A nanobody against a Lysobacter DUF4019 domain

The surface covered by this nanobody, on a DUF4019 domain-containing protein from Lysobacter, is formed by helices lying beside a sheet. It is largely hydrophobic, with charged side chains around its edges. All structures and outcomes described here were computed, and none was tested at the bench.

Target: MPGMNISHDAVPHVAALIRAAFRLLEEIDNGRMLDIWERASESARRMVPPQEVATAIVPFRESQGALVSRDWVGARRDPAEPQYLRLTFQSRFAGWVGEEMVTLEQEADGIWRLAGYGVLPADALDA

Starting nanobody: EVQLQASGGGLVQPGGSLRLSCAASGITINFPLMSWYRQAPGKQREVVATISLGGNTKYQDSVEGRFTISRDMAKNTVYLQMNSLKPEDTAVYFCNAKWSPSRADDYWGQGTQVTVSS

Numbering runs sequentially along each chain, not by an antibody scheme. Each step mutated the template, the best nanobody up to that point.

The first step combined T28I in CDR1 with W99L in CDR3. Thr28 lay against target Phe60 and Val119, making a backbone hydrogen bond to the latter, while Trp99 covered target Met101 and Gly118. The pair was predicted to stabilize the complex and became the template. Ile28 kept the threonine's contacts and added target Trp96 and Pro121, Leu99 retained only Gly118, and binder Ile29 gained target Ile57, Tyr117 and Gly118. A more hydrophobic residue at 28 and a smaller one at 99 may together have let CDR1 settle closer.

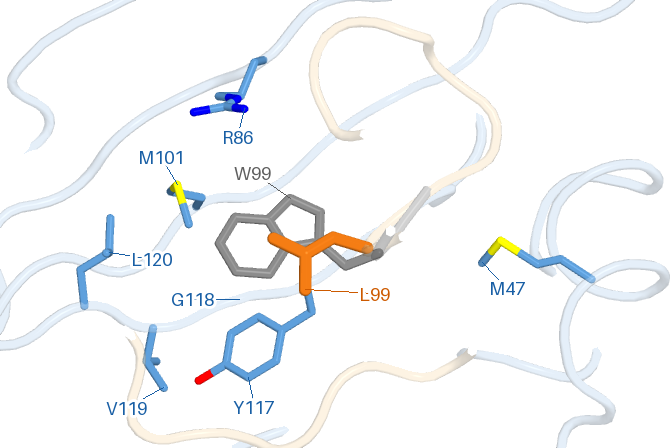
W99L near target Met101, Tyr117 and Gly118, with the old side chain gray, the new one orange and the target blue. In every panel, a dashed line is a polar contact in that particular model; only those that persist from model to model count as bonds in the text.

Next came P32S in CDR1 and Y107E in CDR3. Pro32 rested on target Met47 and Val48, and Tyr107 hydrogen-bonded to target Arg86. The calculation disfavored the pair. Neither new residue held a steady contact, although glutamate might have paired with the arginine. Binder Phe31 also took over Ile29's contacts with target Ile57 and Tyr117, suggesting that CDR1 had shifted.

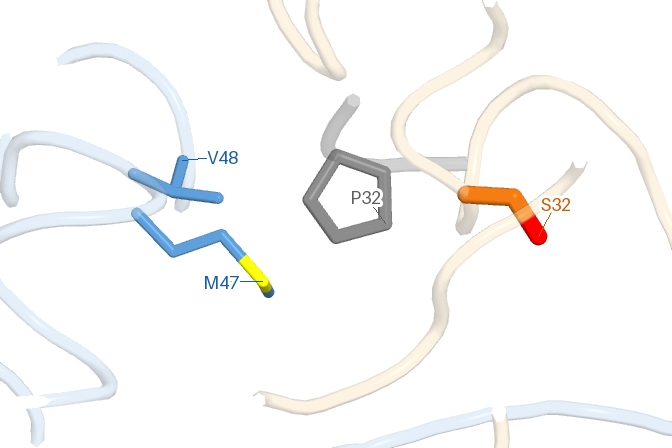
P32S beside target Met47 and Val48.

G54K and P101F followed. Gly54 in CDR2 hydrogen-bonded through its backbone to target Glu52, and Pro101 in CDR3 nestled among target Ser43, Ala44, Met47 and Ala115. This variant was strongly disfavored. It could not be placed reliably on the target; phenylalanine may be too large for that hollow, though the lysine could also be responsible.

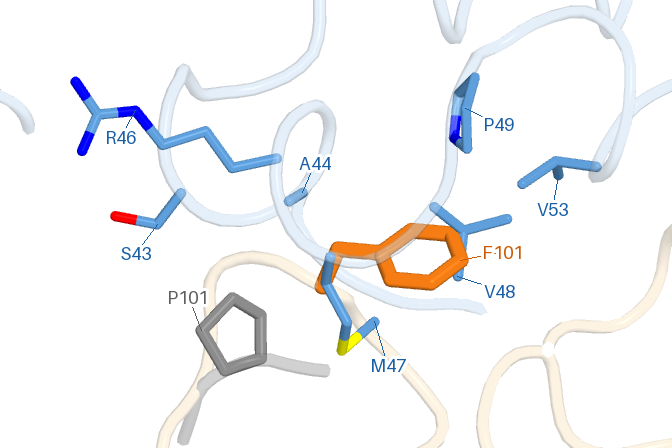
P101F overlaid on the template's pose, near target Ser43, Ala44 and Met47.

R103P and A104G altered CDR3, where Arg103 lay against target Glu81 and bonded to it through the backbone, and Ala104's backbone bonded to target Arg86. Predicted stability was about the same, and the template stayed. Pro103 touched target Glu81 and Tyr84, Gly104 kept the backbone bond, and binder Ser102 lost its bond to Glu81. Neither original side chain seemed essential.

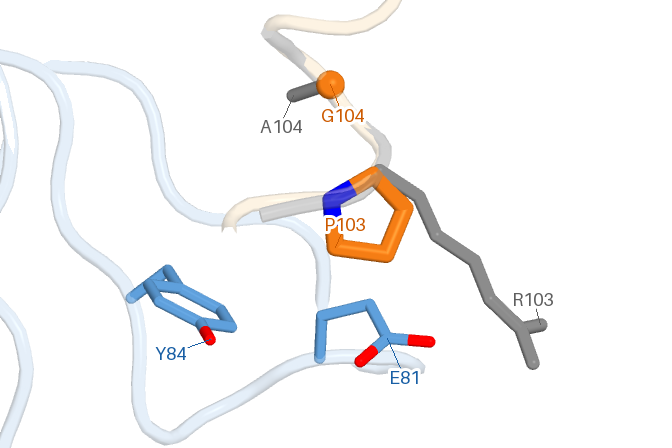
R103P and A104G with target Glu81 and Tyr84.

The next step paired L33G, at a CDR1 leucine touching target Met47, with G54L, at the glycine bonded to target Glu52. These were predicted to destabilize the complex. Leu54 reached target Glu52, Thr55 and Ala56, but Gly33 had no lasting contact, and the hydrogen bonds to Glu52 from binder positions 54 and 56 disappeared. The added packing apparently did not cover those losses.

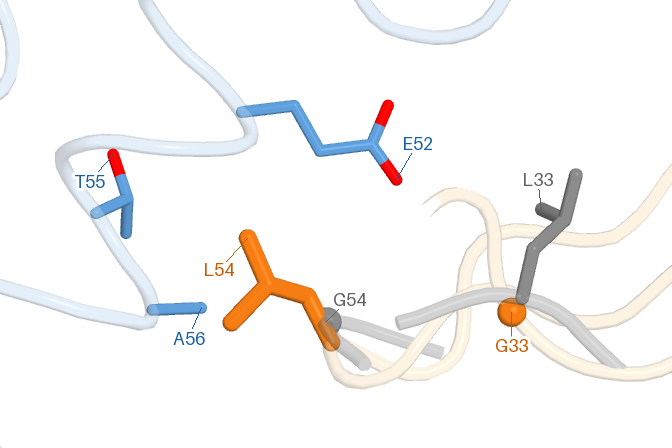
G54L and L33G, with the old binder overlaid on the new pose, near target Glu52, Thr55 and Ala56.

L53F and S102A were then tried. Leu53 in CDR2 leaned on target Glu52 and Ala56; Ser102 bonded to target Glu81 and touched Tyr84. The calculation had no real preference, so neither was kept. Phe53 lay on target Ala56 and Ile57, and Ala102 remained against Tyr84. Binder Gly54 lost its bond to Glu52 while Ala104 gained one to Glu81, so gains and losses may have cancelled.

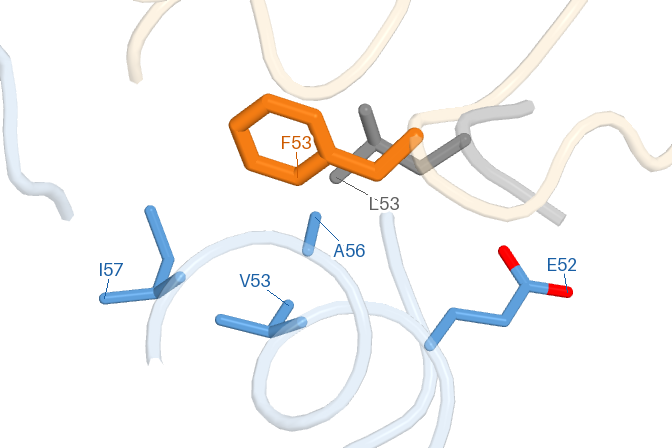
L53F among target Glu52, Val53, Ala56 and Ile57.

L53R changed the same leucine, this time with P101A at the proline in the hollow by target Met47. The combination was disfavored. Arg53 hydrogen-bonded to the backbone of target Ala56, but Ala101 only grazed its surroundings, and binder Ile28 lost its backbone bond to target Val119. Alanine probably filled the hollow poorly, and it lacks proline's rigidity.

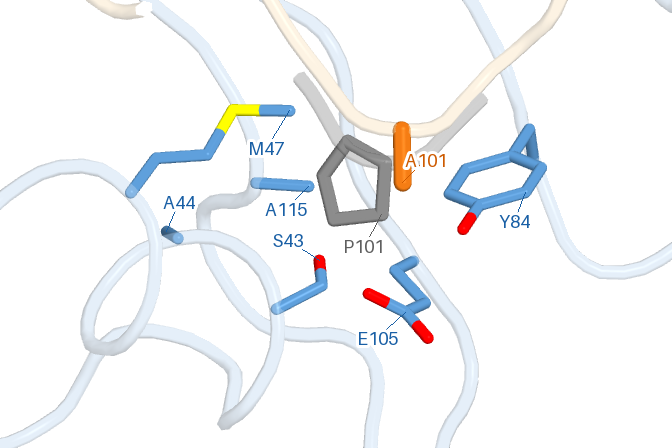
P101A with target Ser43, Ala44, Met47, Tyr84 and Ala115.

S102A returned, again removing the hydroxyl bonded to target Glu81, alongside D106N at a CDR3 aspartate with no steady contact. This pair was predicted to stabilize the complex and was carried forward. Ala102 still touched target Tyr84, Asn106 remained free, and binder Leu53 gained a backbone bond to target Glu52. The contacts hardly explain the gain, though shedding a negative charge may have helped near acidic target residues.

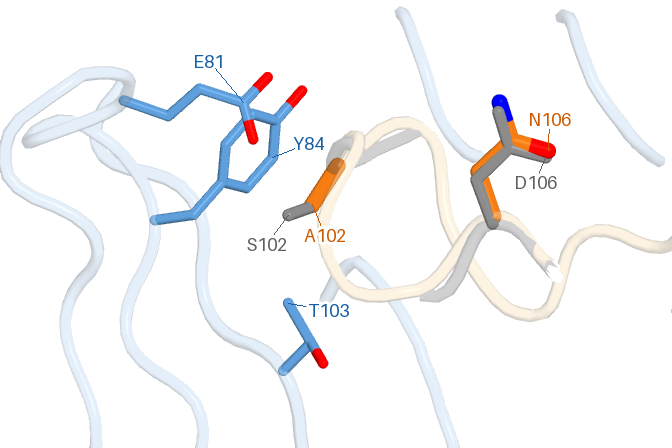
S102A and D106N near target Glu81, Tyr84 and Thr103.

On this template, N30I replaced a CDR1 asparagine with no regular partner, and G54P replaced the glycine bonded to target Glu52. A large destabilization was predicted. Ile30 found target Ile57 and Phe60, but Pro54 merely brushed the helix, and binder Ile28 lost its bond to target Val119. Proline has no amide hydrogen and restricts the backbone, which may have distorted CDR2.

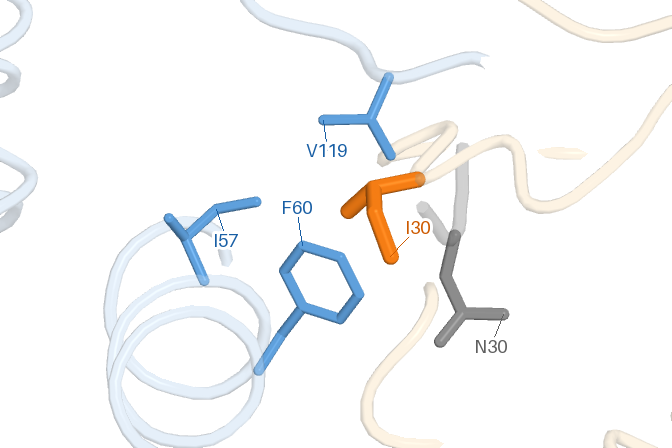
N30I near target Ile57, Phe60 and Val119.

I29L and D105N came next. Ile29 sat against target Ile57 and Tyr117 through Val119; Asp105 in CDR3 formed a salt bridge with target Arg86 and a hydrogen bond to Thr103. The calculation strongly disfavored them. Leu29 touched only target Phe60, and Asn105 kept the hydrogen bond but lost the salt bridge. Both substitutions look conservative, yet branching and charge may each have mattered.

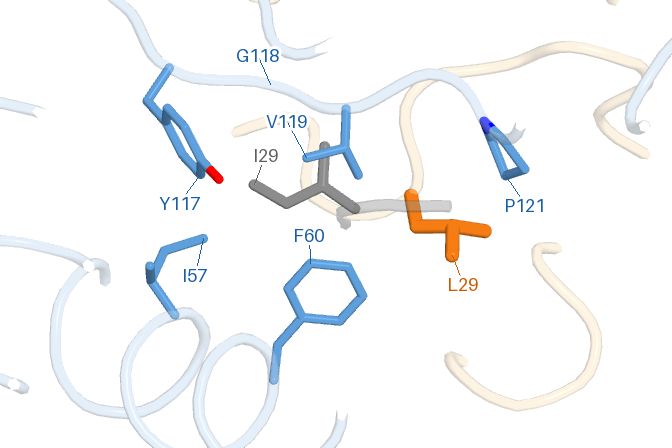
I29L with target Ile57, Phe60, Tyr117 and Val119.

I29F revisited that packed isoleucine, together with N30I at the unengaged asparagine. This variant was predicted to destabilize the complex. Phe29 scarcely reached target Val119, Ile30 touched target Phe60, and binder Ile28 again lost its backbone bond. Like leucine, phenylalanine seemed unable to reproduce the isoleucine's fit.

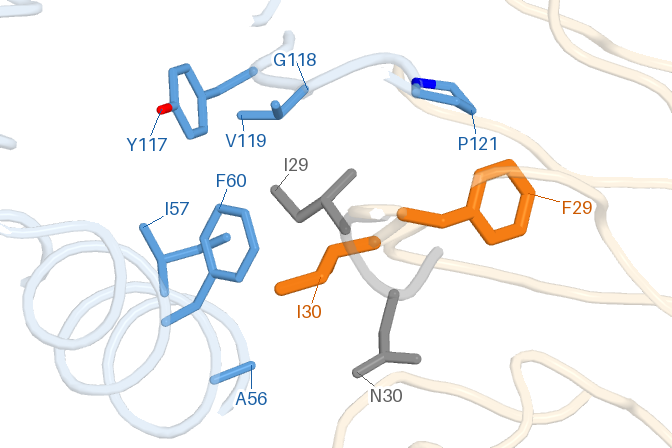
I29F and N30I near target Ile57, Phe60 and Val119.

N30I was then combined with P32Y, at the proline resting on target Met47 and Val48. The calculation favored this pair, which became the template. Ile30 lay on target Ala56, while Tyr32 only skimmed target Met101. Binder Phe31 gained target Ile57 and Phe60, and Ile28 gained Leu120 while giving up Phe60, Trp96 and its bond to Val119. The benefit probably came from repacking CDR1 as a whole, since N30I had also appeared in disfavored pairs.

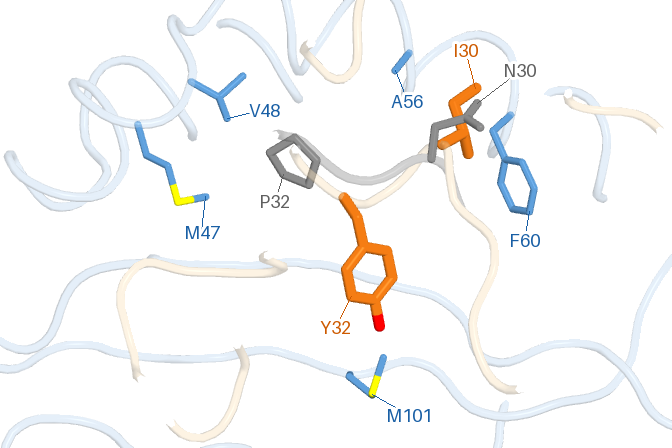
P32Y and N30I with target Met47, Val48, Ala56, Phe60 and Met101.

P101V and D105L changed the proline in the hollow and the aspartate paired with target Arg86. They were predicted to destabilize the complex severely. No dependable pose emerged, plausibly because both CDR3 anchors were disturbed at once.

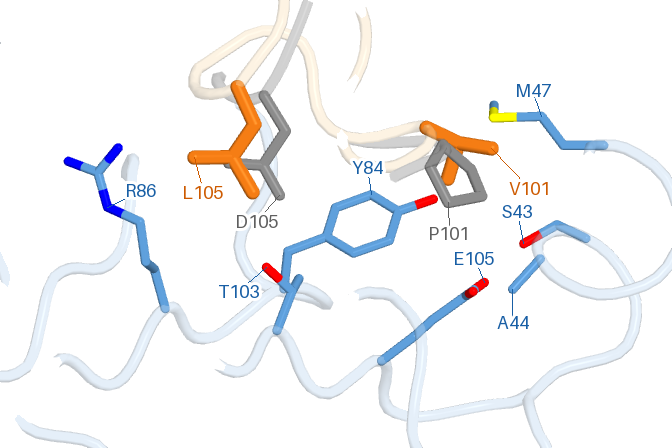
P101V and D105L near target Met47, Tyr84, Arg86 and Thr103.

G26D and I28Q moved to the start of CDR1, where Gly26 brushed target Leu120 and Pro121, and Ile28 lay along Val119 through Pro121. The prediction barely changed, and the template was retained. Asp26 stayed peripheral, whereas Gln28 touched target Phe60, Leu120 and Pro121 and hydrogen-bonded to the backbone of Val119 and Leu120. This edge apparently accepts polar bonding in place of hydrophobic packing.

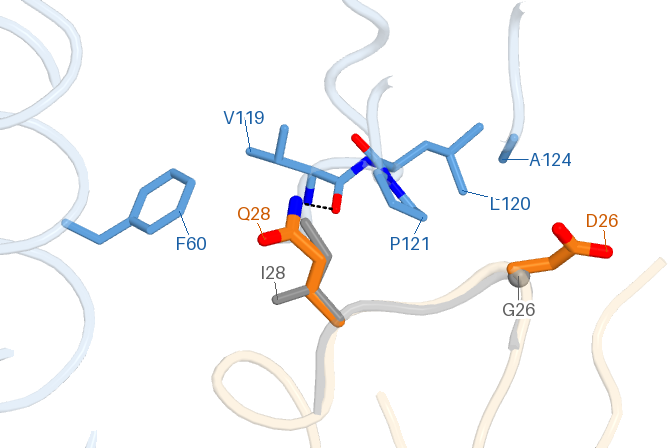
I28Q and G26D with target Phe60, Val119, Leu120 and Pro121.

R103P and A104G were retried, with both original residues now bonding through their backbones to target Glu81. Again the calculation was indifferent, and they were dropped. Pro103 touched target Glu81 and Tyr84 and Gly104 made only glancing contact, suggesting that those bonds contributed little.

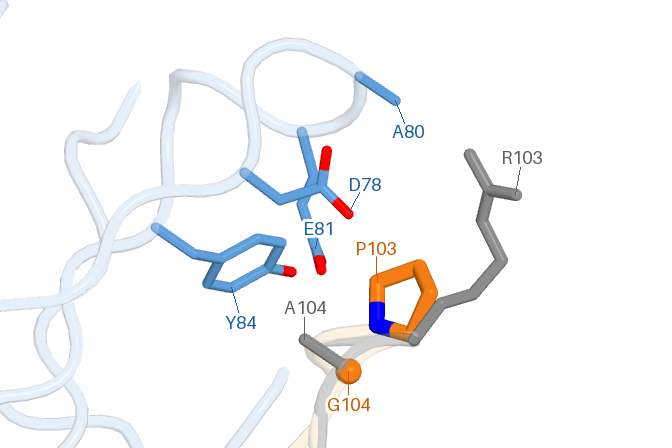
R103P and A104G near target Asp78, Glu81 and Tyr84.

L53Y and P101D replaced the leucine, now against target Val48 and Val53, and the proline in the hollow. The pair was heavily disfavored. Its position on the target was uncertain, but burying a carboxylate beside target Met47 and Ala115, near Glu105, would likely be costly.

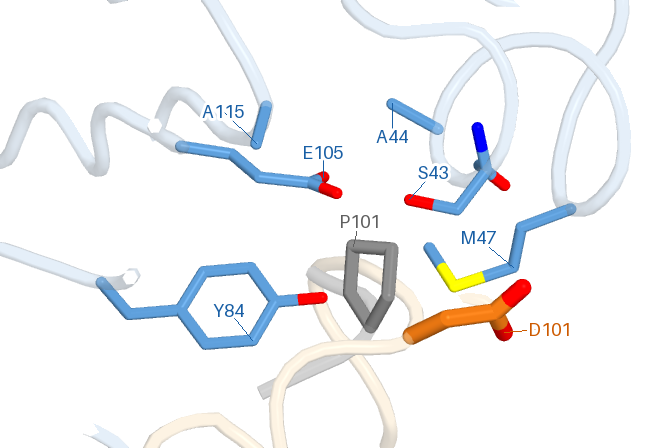
P101D overlaid on the template's pose, with target Met47, Tyr84, Glu105 and Ala115.

The best design overall carried T28I, N30I, P32Y, W99L, S102A and D106N. It was predicted to form a far more stable complex than the starting nanobody, with a confidently modelled interface.

Final nanobody: EVQLQASGGGLVQPGGSLRLSCAASGIIIIFYLMSWYRQAPGKQREVVATISLGGNTKYQDSVEGRFTISRDMAKNTVYLQMNSLKPEDTAVYFCNAKLSPARADNYWGQGTQVTVSS

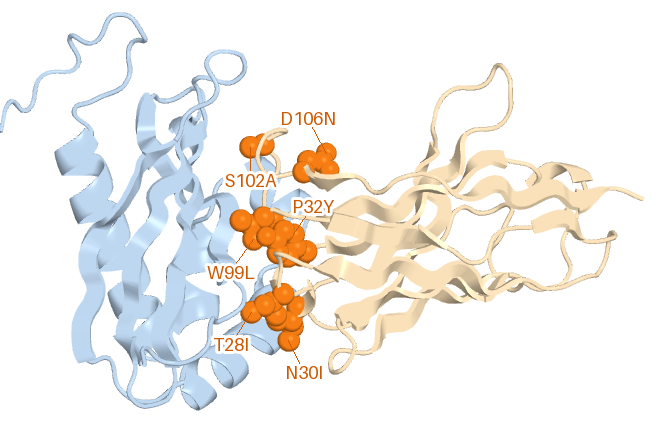
The whole final complex, with the target pale blue, the binder pale orange and the mutated side chains as orange spheres.

Because mutations came in pairs, preferences at single positions remain inferences. The predictions favor a hydrophobic CDR1, with Phe31 over target Ile57, Phe60 and Tyr117 through Val119, flanked by Ile28 and Ile30. In CDR2 they favor a glycine at 54, with Ser52 and Asn56 hydrogen-bonding to target Glu52 and a nonpolar residue at 53. In CDR3 they favor Leu99 against target Met101, Pro101 in the hollow by target Met47, and Asp105 paired with target Arg86. Binder positions 26, 28 and 102 through 104 appear tolerant. Replacing Ile29, Gly54, Pro101 or Asp105 is best avoided, since every variant that did so was disfavored by the calculation.